Scientist: The target is a double-stranded beta-helix domain from Corynebacterium: MTERSTAQHTFIPDLTSPKDVEGGRAVPQVKVEANVDGARVVRIAFQPGDVFADHKAPKPILVMGQLGRIEFTVWPGSEAEGTPEIVELTPGTAIHVPAHQLHALRSLGDAPAAATLILLTGE

The starting antibody Fv, numbered sequentially along its heavy (H:) and light (L:) chains, is: VH: DVQLQESGPGLVKPSQSLSLTCTVTGYSIKDYYHWNWIRQFPGNKLEWMGYINYKGKTYYNPSLKSRISITRDTSKNQFFLQLNSVTTEDTATYYCAILLGARKYWGQGTLVTVSA VL: DIVLTQSPTIMSVSPGEKVTLTCSASSSVVPYFMYWYQQKPGSSPKVWIYSASDLGSGVPARFSGSGSGTSYSLTISSMEAEDAASYFCLQIEQNPLTFGGGTKLELK

This is the structural model for those sequences.
């Protein structure tokens, strides 16, 4: 039997506000908001025109729109080959991406945007 | 397939301007990415010079900001470097590149020598 | 500016030895935005490790990357002759984008 400390709930108070996106950044702001059972919760905040260029995650991810409009691009494999699928993330939408599958994000329009990425660590 | 190729004069006299062109094929420079200029000095030190992003906004290394200009021509799918008032210290191999992402997108580099 | 410091400037390693190259940042960098480049004489730099730990295309499995905050490393589990090159770290999080000074890895 695995020994664990008594689990307590974790409240994450703010995933939707357009805060703390500083000028002078080359990329969107990425902040780990929580590490909980089986998940790492990450907030990604965009100034207009910010790009989180093509990359992979080591575990599956669930990415939810939280503020504004975000273009989400996913390639069929781990390389930039083949025809990508493009969806728009807005509040109330989400996309699941398997581990190691190539994806990218960029803000659309002239307003700030934000997404929540949940890394599914599987524990 | 995305390819970047630098072109321009290999020899520039002191106090003149250095002008280079990056020609991009296989991808539109207005659709994604930051389009960078980087130089590598004798002795291998790398310096990021600046980029023009896909919306046409520029960001420059503060060490160069009074001398550097990066522009683009989206109809030719090209972006440009101008470095004014050069000295022998500006002798370097100049690269255009995409630095973001999992893929390798660097030009082959072009040596520019600043000499009387 | 985020200053990236790589030490030593030159490292000599025998075939088969484990190699660890380090990159120290003057302020915290999110791992997603830390890259490693390999460069051989006469060639342009090639992305070797992106996002701190993901291998670039065609990079041998003996390479790995790790780190967070201000401390990052590139490891070769068993040195091969073809691994002799200069290695540069790069942060892409903050403007100006900055490279480390590089480590030249030589075969002893």

Colleague: All structures and binding changes here are computed predictions, not measurements.

Scientist: L:Asp54 in CDR-L2 grazes target Lys56. Will changing L:aspartate 54 to tyrosine let the binder engage more strongly?

Colleague: No, less strongly, by prediction. Tyrosine packs on Lys56 and hydrogen-bonds to its backbone, but H:Arg103 loses its salt bridge to target Asp54. Removing a negative charge near the lysine may also hurt.

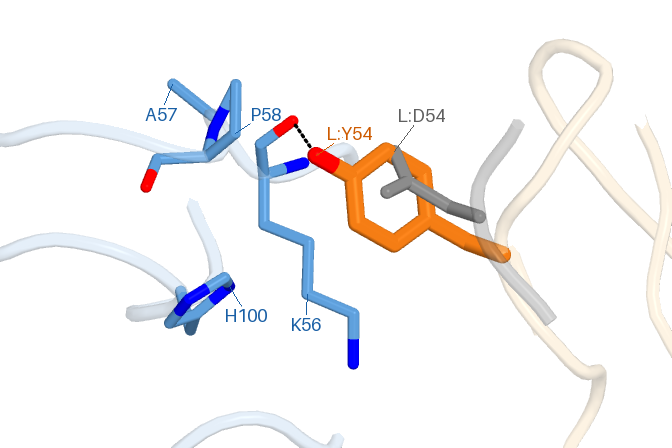
L:aspartate 54 to tyrosine near target Lys56 and Ala57, with the old side chain gray, the new one orange and target residues blue. The close-ups each come from a single predicted structure, whose polar contacts are dashed; some don't hold up in repeat predictions, and the text doesn't count them.

Scientist: Framework residue L:Tyr50 packs on target His55 and Lys56 and hydrogen-bonds to the latter. With L:tyrosine 50 to leucine, should we expect improvement?

Colleague: No, expect a decline. Leucine makes no steady contact, probably because it lacks tyrosine's reach and hydroxyl. The starting design remains the running best.

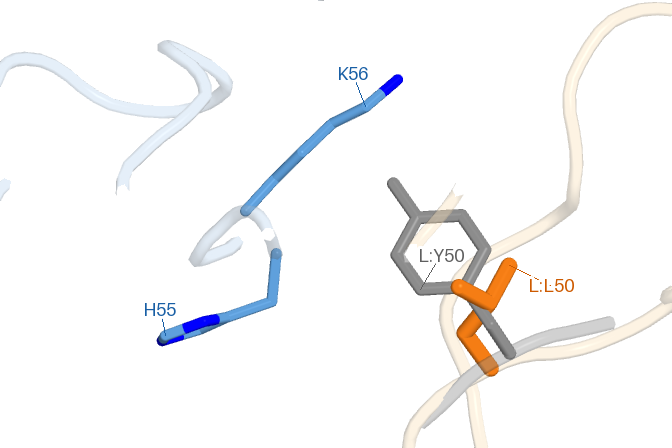
L:tyrosine 50 to leucine beside target His55 and Lys56.

Scientist: Consider H:tyrosine 32 to histidine, H:lysine 55 to arginine, H:alanine 102 to proline and L:leucine 97 to methionine. H:Tyr32 packs on target Val51 and Arg106, while H:Lys55 meets Gly49 and hydrogen-bonds to Gly109's backbone. H:Ala102 makes backbone hydrogen bonds to target Asp54, and L:Leu97 brushes Ala26. Does this mutant undermine what the running best does well?

Colleague: No, it builds on it with a large predicted gain, and all four substitutions carry forward. Histidine keeps both contacts. Arginine keeps the Gly109 bond and adds a salt bridge to target Asp110. Proline packs on Asp54, and methionine still only brushes Ala26. The added charge pair and a stiffer CDR-H3 may help, but no substitution can be credited alone.

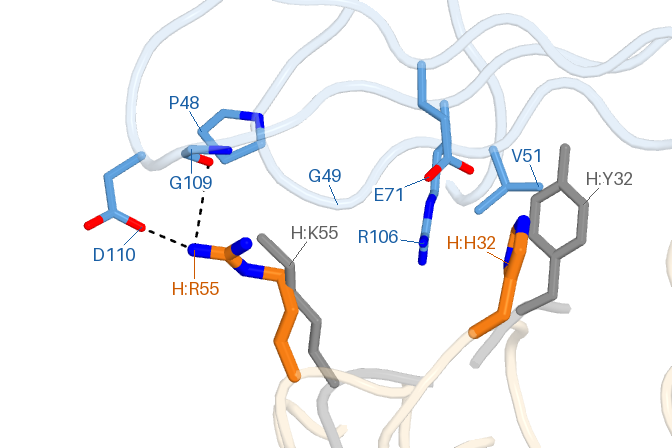
H:tyrosine 32 to histidine and H:lysine 55 to arginine, with target Val51, Arg106, Gly109 and Asp110.

Scientist: Take H:leucine 100 to methionine, H:arginine 103 to glutamine, L:valine 30 to tryptophan and L:phenylalanine 33 to alanine. H:Leu100 covers target Val27 and Val51, and H:Arg103 pairs with Asp54. L:Val30 touches target Val30, and L:Phe33 covers Val27, Val30 and Phe52. Will this mutant engage more strongly?

Colleague: No, far less strongly in the prediction. Methionine shifts to target Ala53, glutamine loses the salt bridge, and alanine has no steady contact. Tryptophan reaches phenylalanine's former partners, but apparently cannot offset the combined losses.

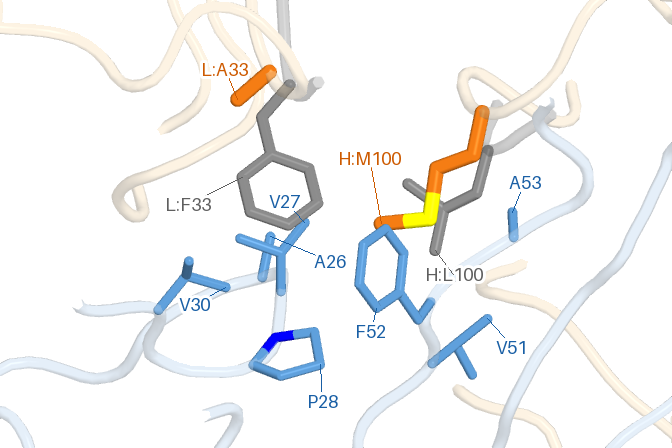
H:leucine 100 to methionine and L:phenylalanine 33 to alanine, with target Val27, Val30, Val51 and Phe52.

Scientist: H:Thr58 in CDR-H2 has no steady target contact. Should we expect improvement from H:threonine 58 to isoleucine?

Colleague: Yes, improvement is expected, and it joins the running best. Isoleucine makes no steady contact either. H:Leu100 gains packing on target Ala26 while H:His34 loses a hydrogen bond there, so any benefit seems indirect.

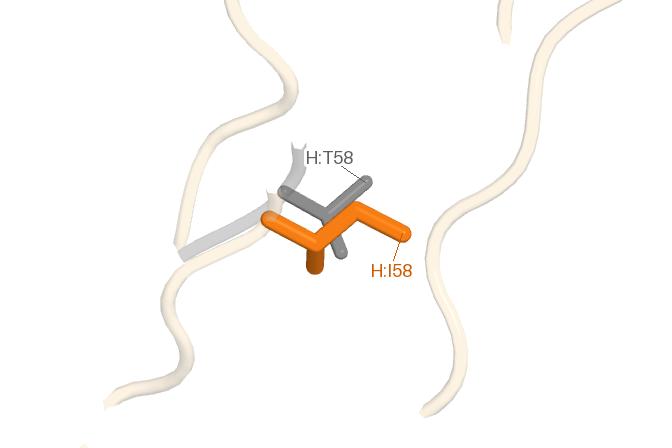
H:threonine 58 to isoleucine, with no target residue close enough to draw.

Scientist: Consider H:histidine 32 to tyrosine, H:tyrosine 54 to glutamine, H:glycine 101 to serine and L:glutamine 94 to asparagine. H:His32 packs on target Val51 and Arg106, and H:Tyr54 on Gly49. H:Gly101 skims Ala53, and L:Gln94 skims Gly24 and Arg25. Does this undermine the running best?

Colleague: Yes, predicted binding falls sharply. The restored tyrosine adds target Ala104 and asparagine hydrogen-bonds to Arg25, but glutamine and serine make only glancing contacts, and H:Leu100 leaves Val51. Looser packing around Gly49 and Val51 may contribute.

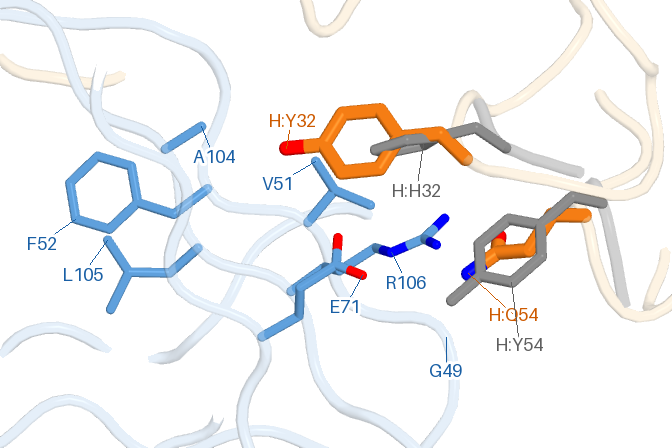
H:histidine 32 to tyrosine and H:tyrosine 54 to glutamine near target Gly49, Val51 and Arg106.

Scientist: H:Tyr54 rests on target Gly49. Will H:tyrosine 54 to leucine, alone, strengthen engagement?

Colleague: No, predicted engagement weakens. Leucine only grazes Gly49 and Arg106, and both H:His32 and H:Leu100 lose target Val51, despite new hydrogen bonds elsewhere. A flat ring probably fits better against glycine's exposed backbone.

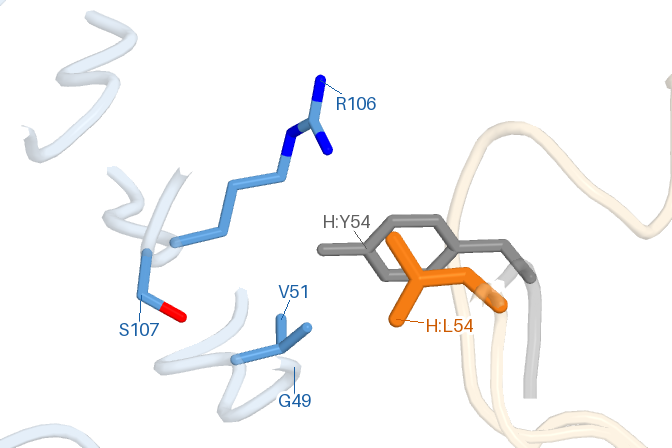
H:tyrosine 54 to leucine near target Gly49, Val51 and Arg106.

Scientist: Take H:histidine 32 to tyrosine, H:arginine 55 to serine, L:tyrosine 50 to aspartate and L:serine 51 to glycine. H:His32 meets target Val51 and Arg106, and H:Arg55 engages Pro48, Gly109 and Asp110. L:Tyr50 now lies lightly against target Asp54, His55, Lys56 and Leu102, and L:Ser51 against His55. Should we expect improvement?

Colleague: No, expect a steep decline. The mutant has no reliable modelled placement, so its contacts are unknown. Serine cannot form arginine's salt bridge, which is one possible cause.

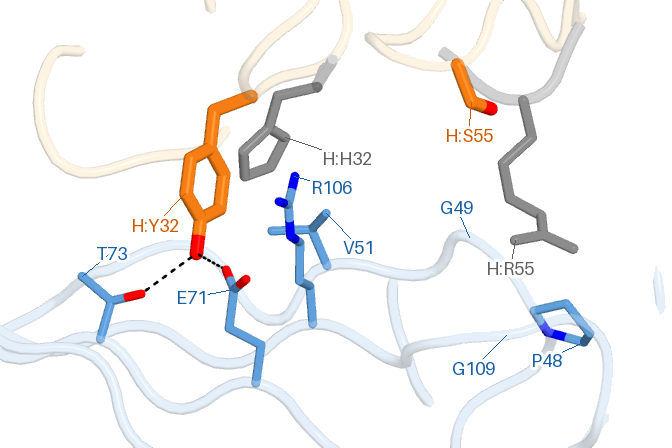
H:histidine 32 to tyrosine and H:arginine 55 to serine, with target Pro48, Val51, Arg106 and Gly109.

Scientist: L:Gly56 in CDR-L2 makes no steady target contact. Does L:glycine 56 to alanine undermine the running best?

Colleague: No, predicted binding improves, and alanine is kept. It also stays clear of the target. H:Tyr59 gains a hydrogen bond to target Gly24's backbone as L:Asn95 loses one. Alanine might restrain its loop, but the contacts don't explain the gain.

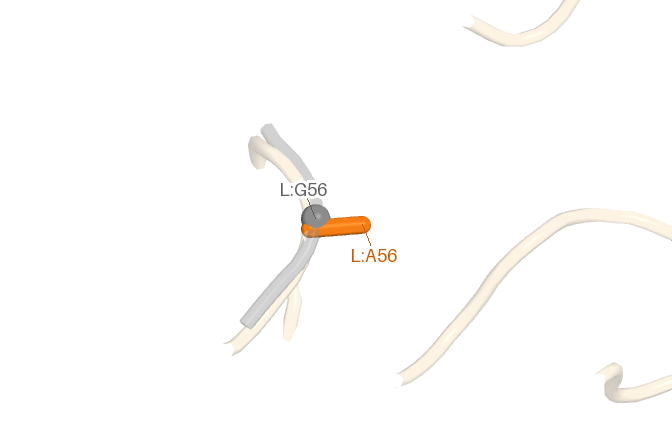
L:glycine 56 to alanine, with no target residue near enough to show.

Scientist: Consider H:histidine 32 to aspartate, L:tyrosine 32 to histidine, L:tyrosine 50 to lysine and L:aspartate 54 to tryptophan. H:His32 packs on target Val51 and Arg106, and L:Tyr32 on Phe52 and His55. L:Tyr50 and L:Asp54 lightly touch the target around Lys56. Will this engage more strongly?

Colleague: No, much less strongly, as modelled. Yet aspartate forms a salt bridge with target Arg106, lysine forms one with Asp54, histidine hydrogen-bonds to His55, and tryptophan packs around Lys56. Both H:32 and H:Leu100 lose Val51. The new charge pairs may not repay the cost of shedding water and losing that packing.

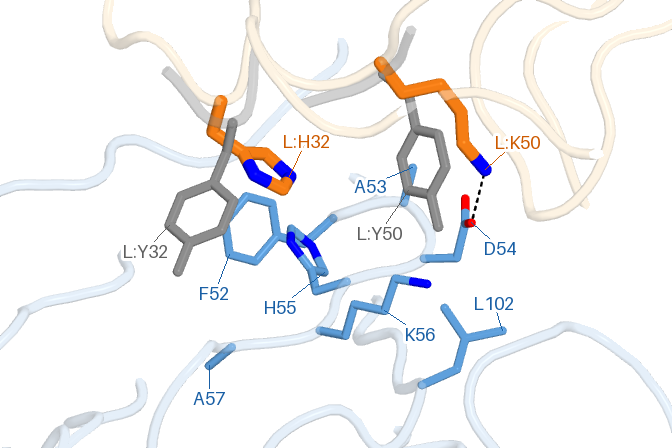
L:tyrosine 32 to histidine and L:tyrosine 50 to lysine beside target Phe52, Asp54, His55 and Lys56.

Scientist: L:Asp54 still grazes target Lys56. Should we expect improvement from L:aspartate 54 to arginine?

Colleague: No, expect a large decline, with no dependable pose. Arginine may repel Lys56. Since tyrosine also fared worse here, aspartate's small size or negative charge probably matters.

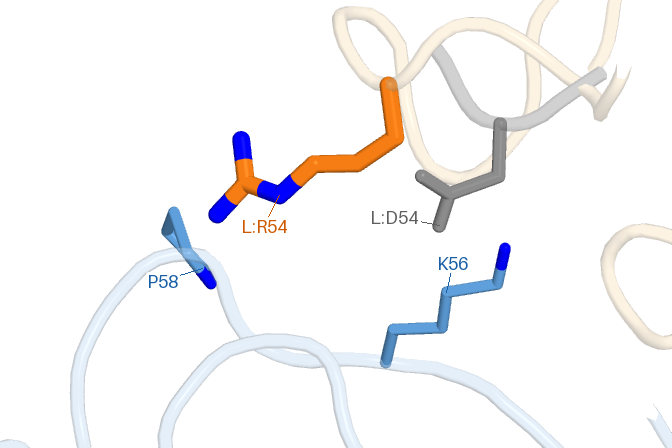
L:aspartate 54 to arginine near target Lys56 and Pro58.

Scientist: H:Asp31 in CDR-H1 hydrogen-bonds through its backbone to target Arg106. Does H:aspartate 31 to isoleucine undermine that?

Colleague: No, predicted binding keeps pace. The bond survives, presumably because it doesn't need the side chain. The running best keeps aspartate.

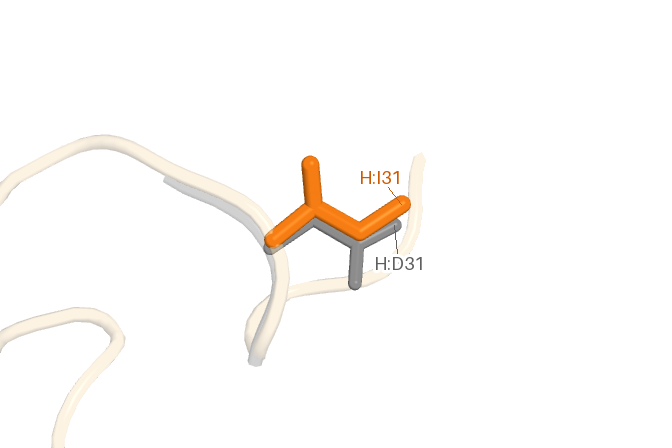
H:aspartate 31 to isoleucine, with no target residue within drawing range.

Scientist: Take H:tyrosine 54 to phenylalanine, H:glycine 101 to asparagine, H:arginine 103 to proline and L:asparagine 95 to threonine. H:Tyr54 covers target Gly49, H:Gly101 skims Ala53, and H:Arg103 pairs with Asp54. L:Asn95 packs on target Gly24 and Arg25, hydrogen-bonding to Gly24's backbone. Will this engage more strongly?

Colleague: No, far less strongly by prediction, and its position on the target is uncertain. Proline removes the salt bridge's positive charge and could distort CDR-H3, though the other substitutions may share responsibility.

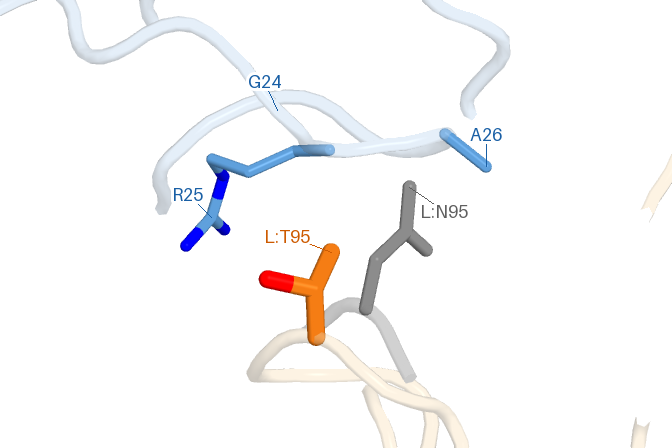
L:asparagine 95 to threonine, overlaid on the earlier design's pose, with target Gly24, Arg25 and Ala26.

Scientist: L:Tyr50 only brushes target Asp54, His55, Lys56 and Leu102. Should we expect improvement from L:tyrosine 50 to tryptophan?

Colleague: No, expect a decline. Tryptophan packs on His55, Lys56 and Leu102, but H:Leu100 loses target Ala26 and Val27. The larger ring may shift the binder. With leucine also worse, tyrosine seems the best fit tried.

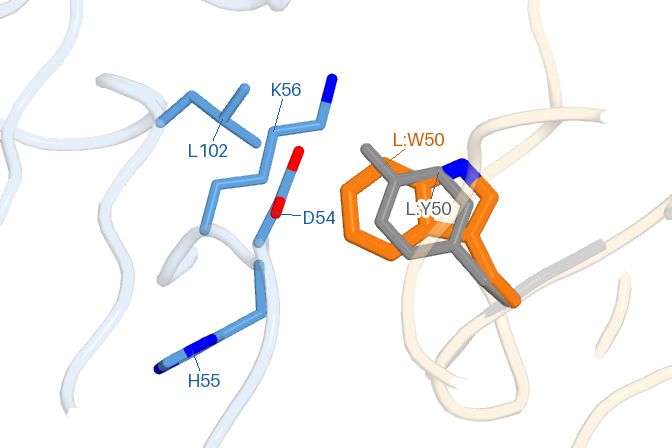
L:tyrosine 50 to tryptophan beside target Asp54, His55, Lys56 and Leu102.

Scientist: Consider H:tyrosine 54 to phenylalanine, H:arginine 55 to asparagine, H:arginine 103 to leucine and L:tyrosine 32 to arginine. H:Tyr54 covers target Gly49, the arginines pair with Asp110 and Asp54 respectively, and L:Tyr32 packs on Phe52 and His55. Does this undermine the running best?

Colleague: Yes, severely in the prediction, which yields no trustworthy pose. Removing both arginines is a plausible cause, but their effects aren't isolated.

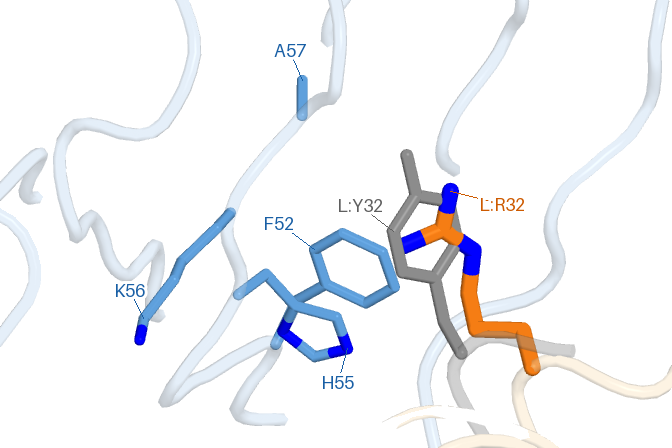
L:tyrosine 32 to arginine near target Phe52, His55 and Lys56.

Scientist: Which design is best overall?

Colleague: The one carrying H:His32, H:Arg55, H:Ile58, H:Pro102, L:Ala56 and L:Met97. Its interface is confidently modelled, and its predicted binding is far better than the start's: VH: DVQLQESGPGLVKPSQSLSLTCTVTGYSIKDHYHWNWIRQFPGNKLEWMGYINYRGKIYYNPSLKSRISITRDTSKNQFFLQLNSVTTEDTATYYCAILLGPRKYWGQGTLVTVSA VL: DIVLTQSPTIMSVSPGEKVTLTCSASSSVVPYFMYWYQQKPGSSPKVWIYSASDLASGVPARFSGSGSGTSYSLTISSMEAEDAASYFCLQIEQNPMTFGGGTKLELK

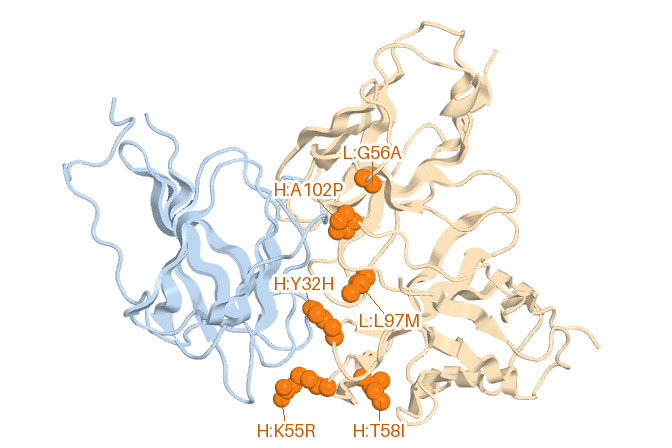
The whole final complex, with the target pale blue, the binder pale orange and side chains differing from the start as orange spheres.

Scientist: What does this target want from a binder?

Colleague: The predictions favor hydrophobic and aromatic packing supported by salt bridges. H:Leu100, L:Phe33 and L:Tyr32 together cover target Ala26, Val27, Val30, Val51 and Phe52. H:His32 sits on Val51 and Arg106, and H:Tyr54 lays a ring on Gly49. Long, positive side chains at H:55 and H:103 reach target Asp110 and Asp54, though those positions were only changed in groups. H:Tyr59 and L:Asn95 offer hydrogen bonds to Gly24's backbone.

Near target Lys56, the predictions favor keeping L:Tyr50 and L:Asp54 and avoiding extra bulk or positive charge. H:31 tolerates isoleucine, while H:Ile58 and L:Ala56 help without steady contact. Above all, the predictions disfavor adding local contacts at the expense of existing packing and salt bridges.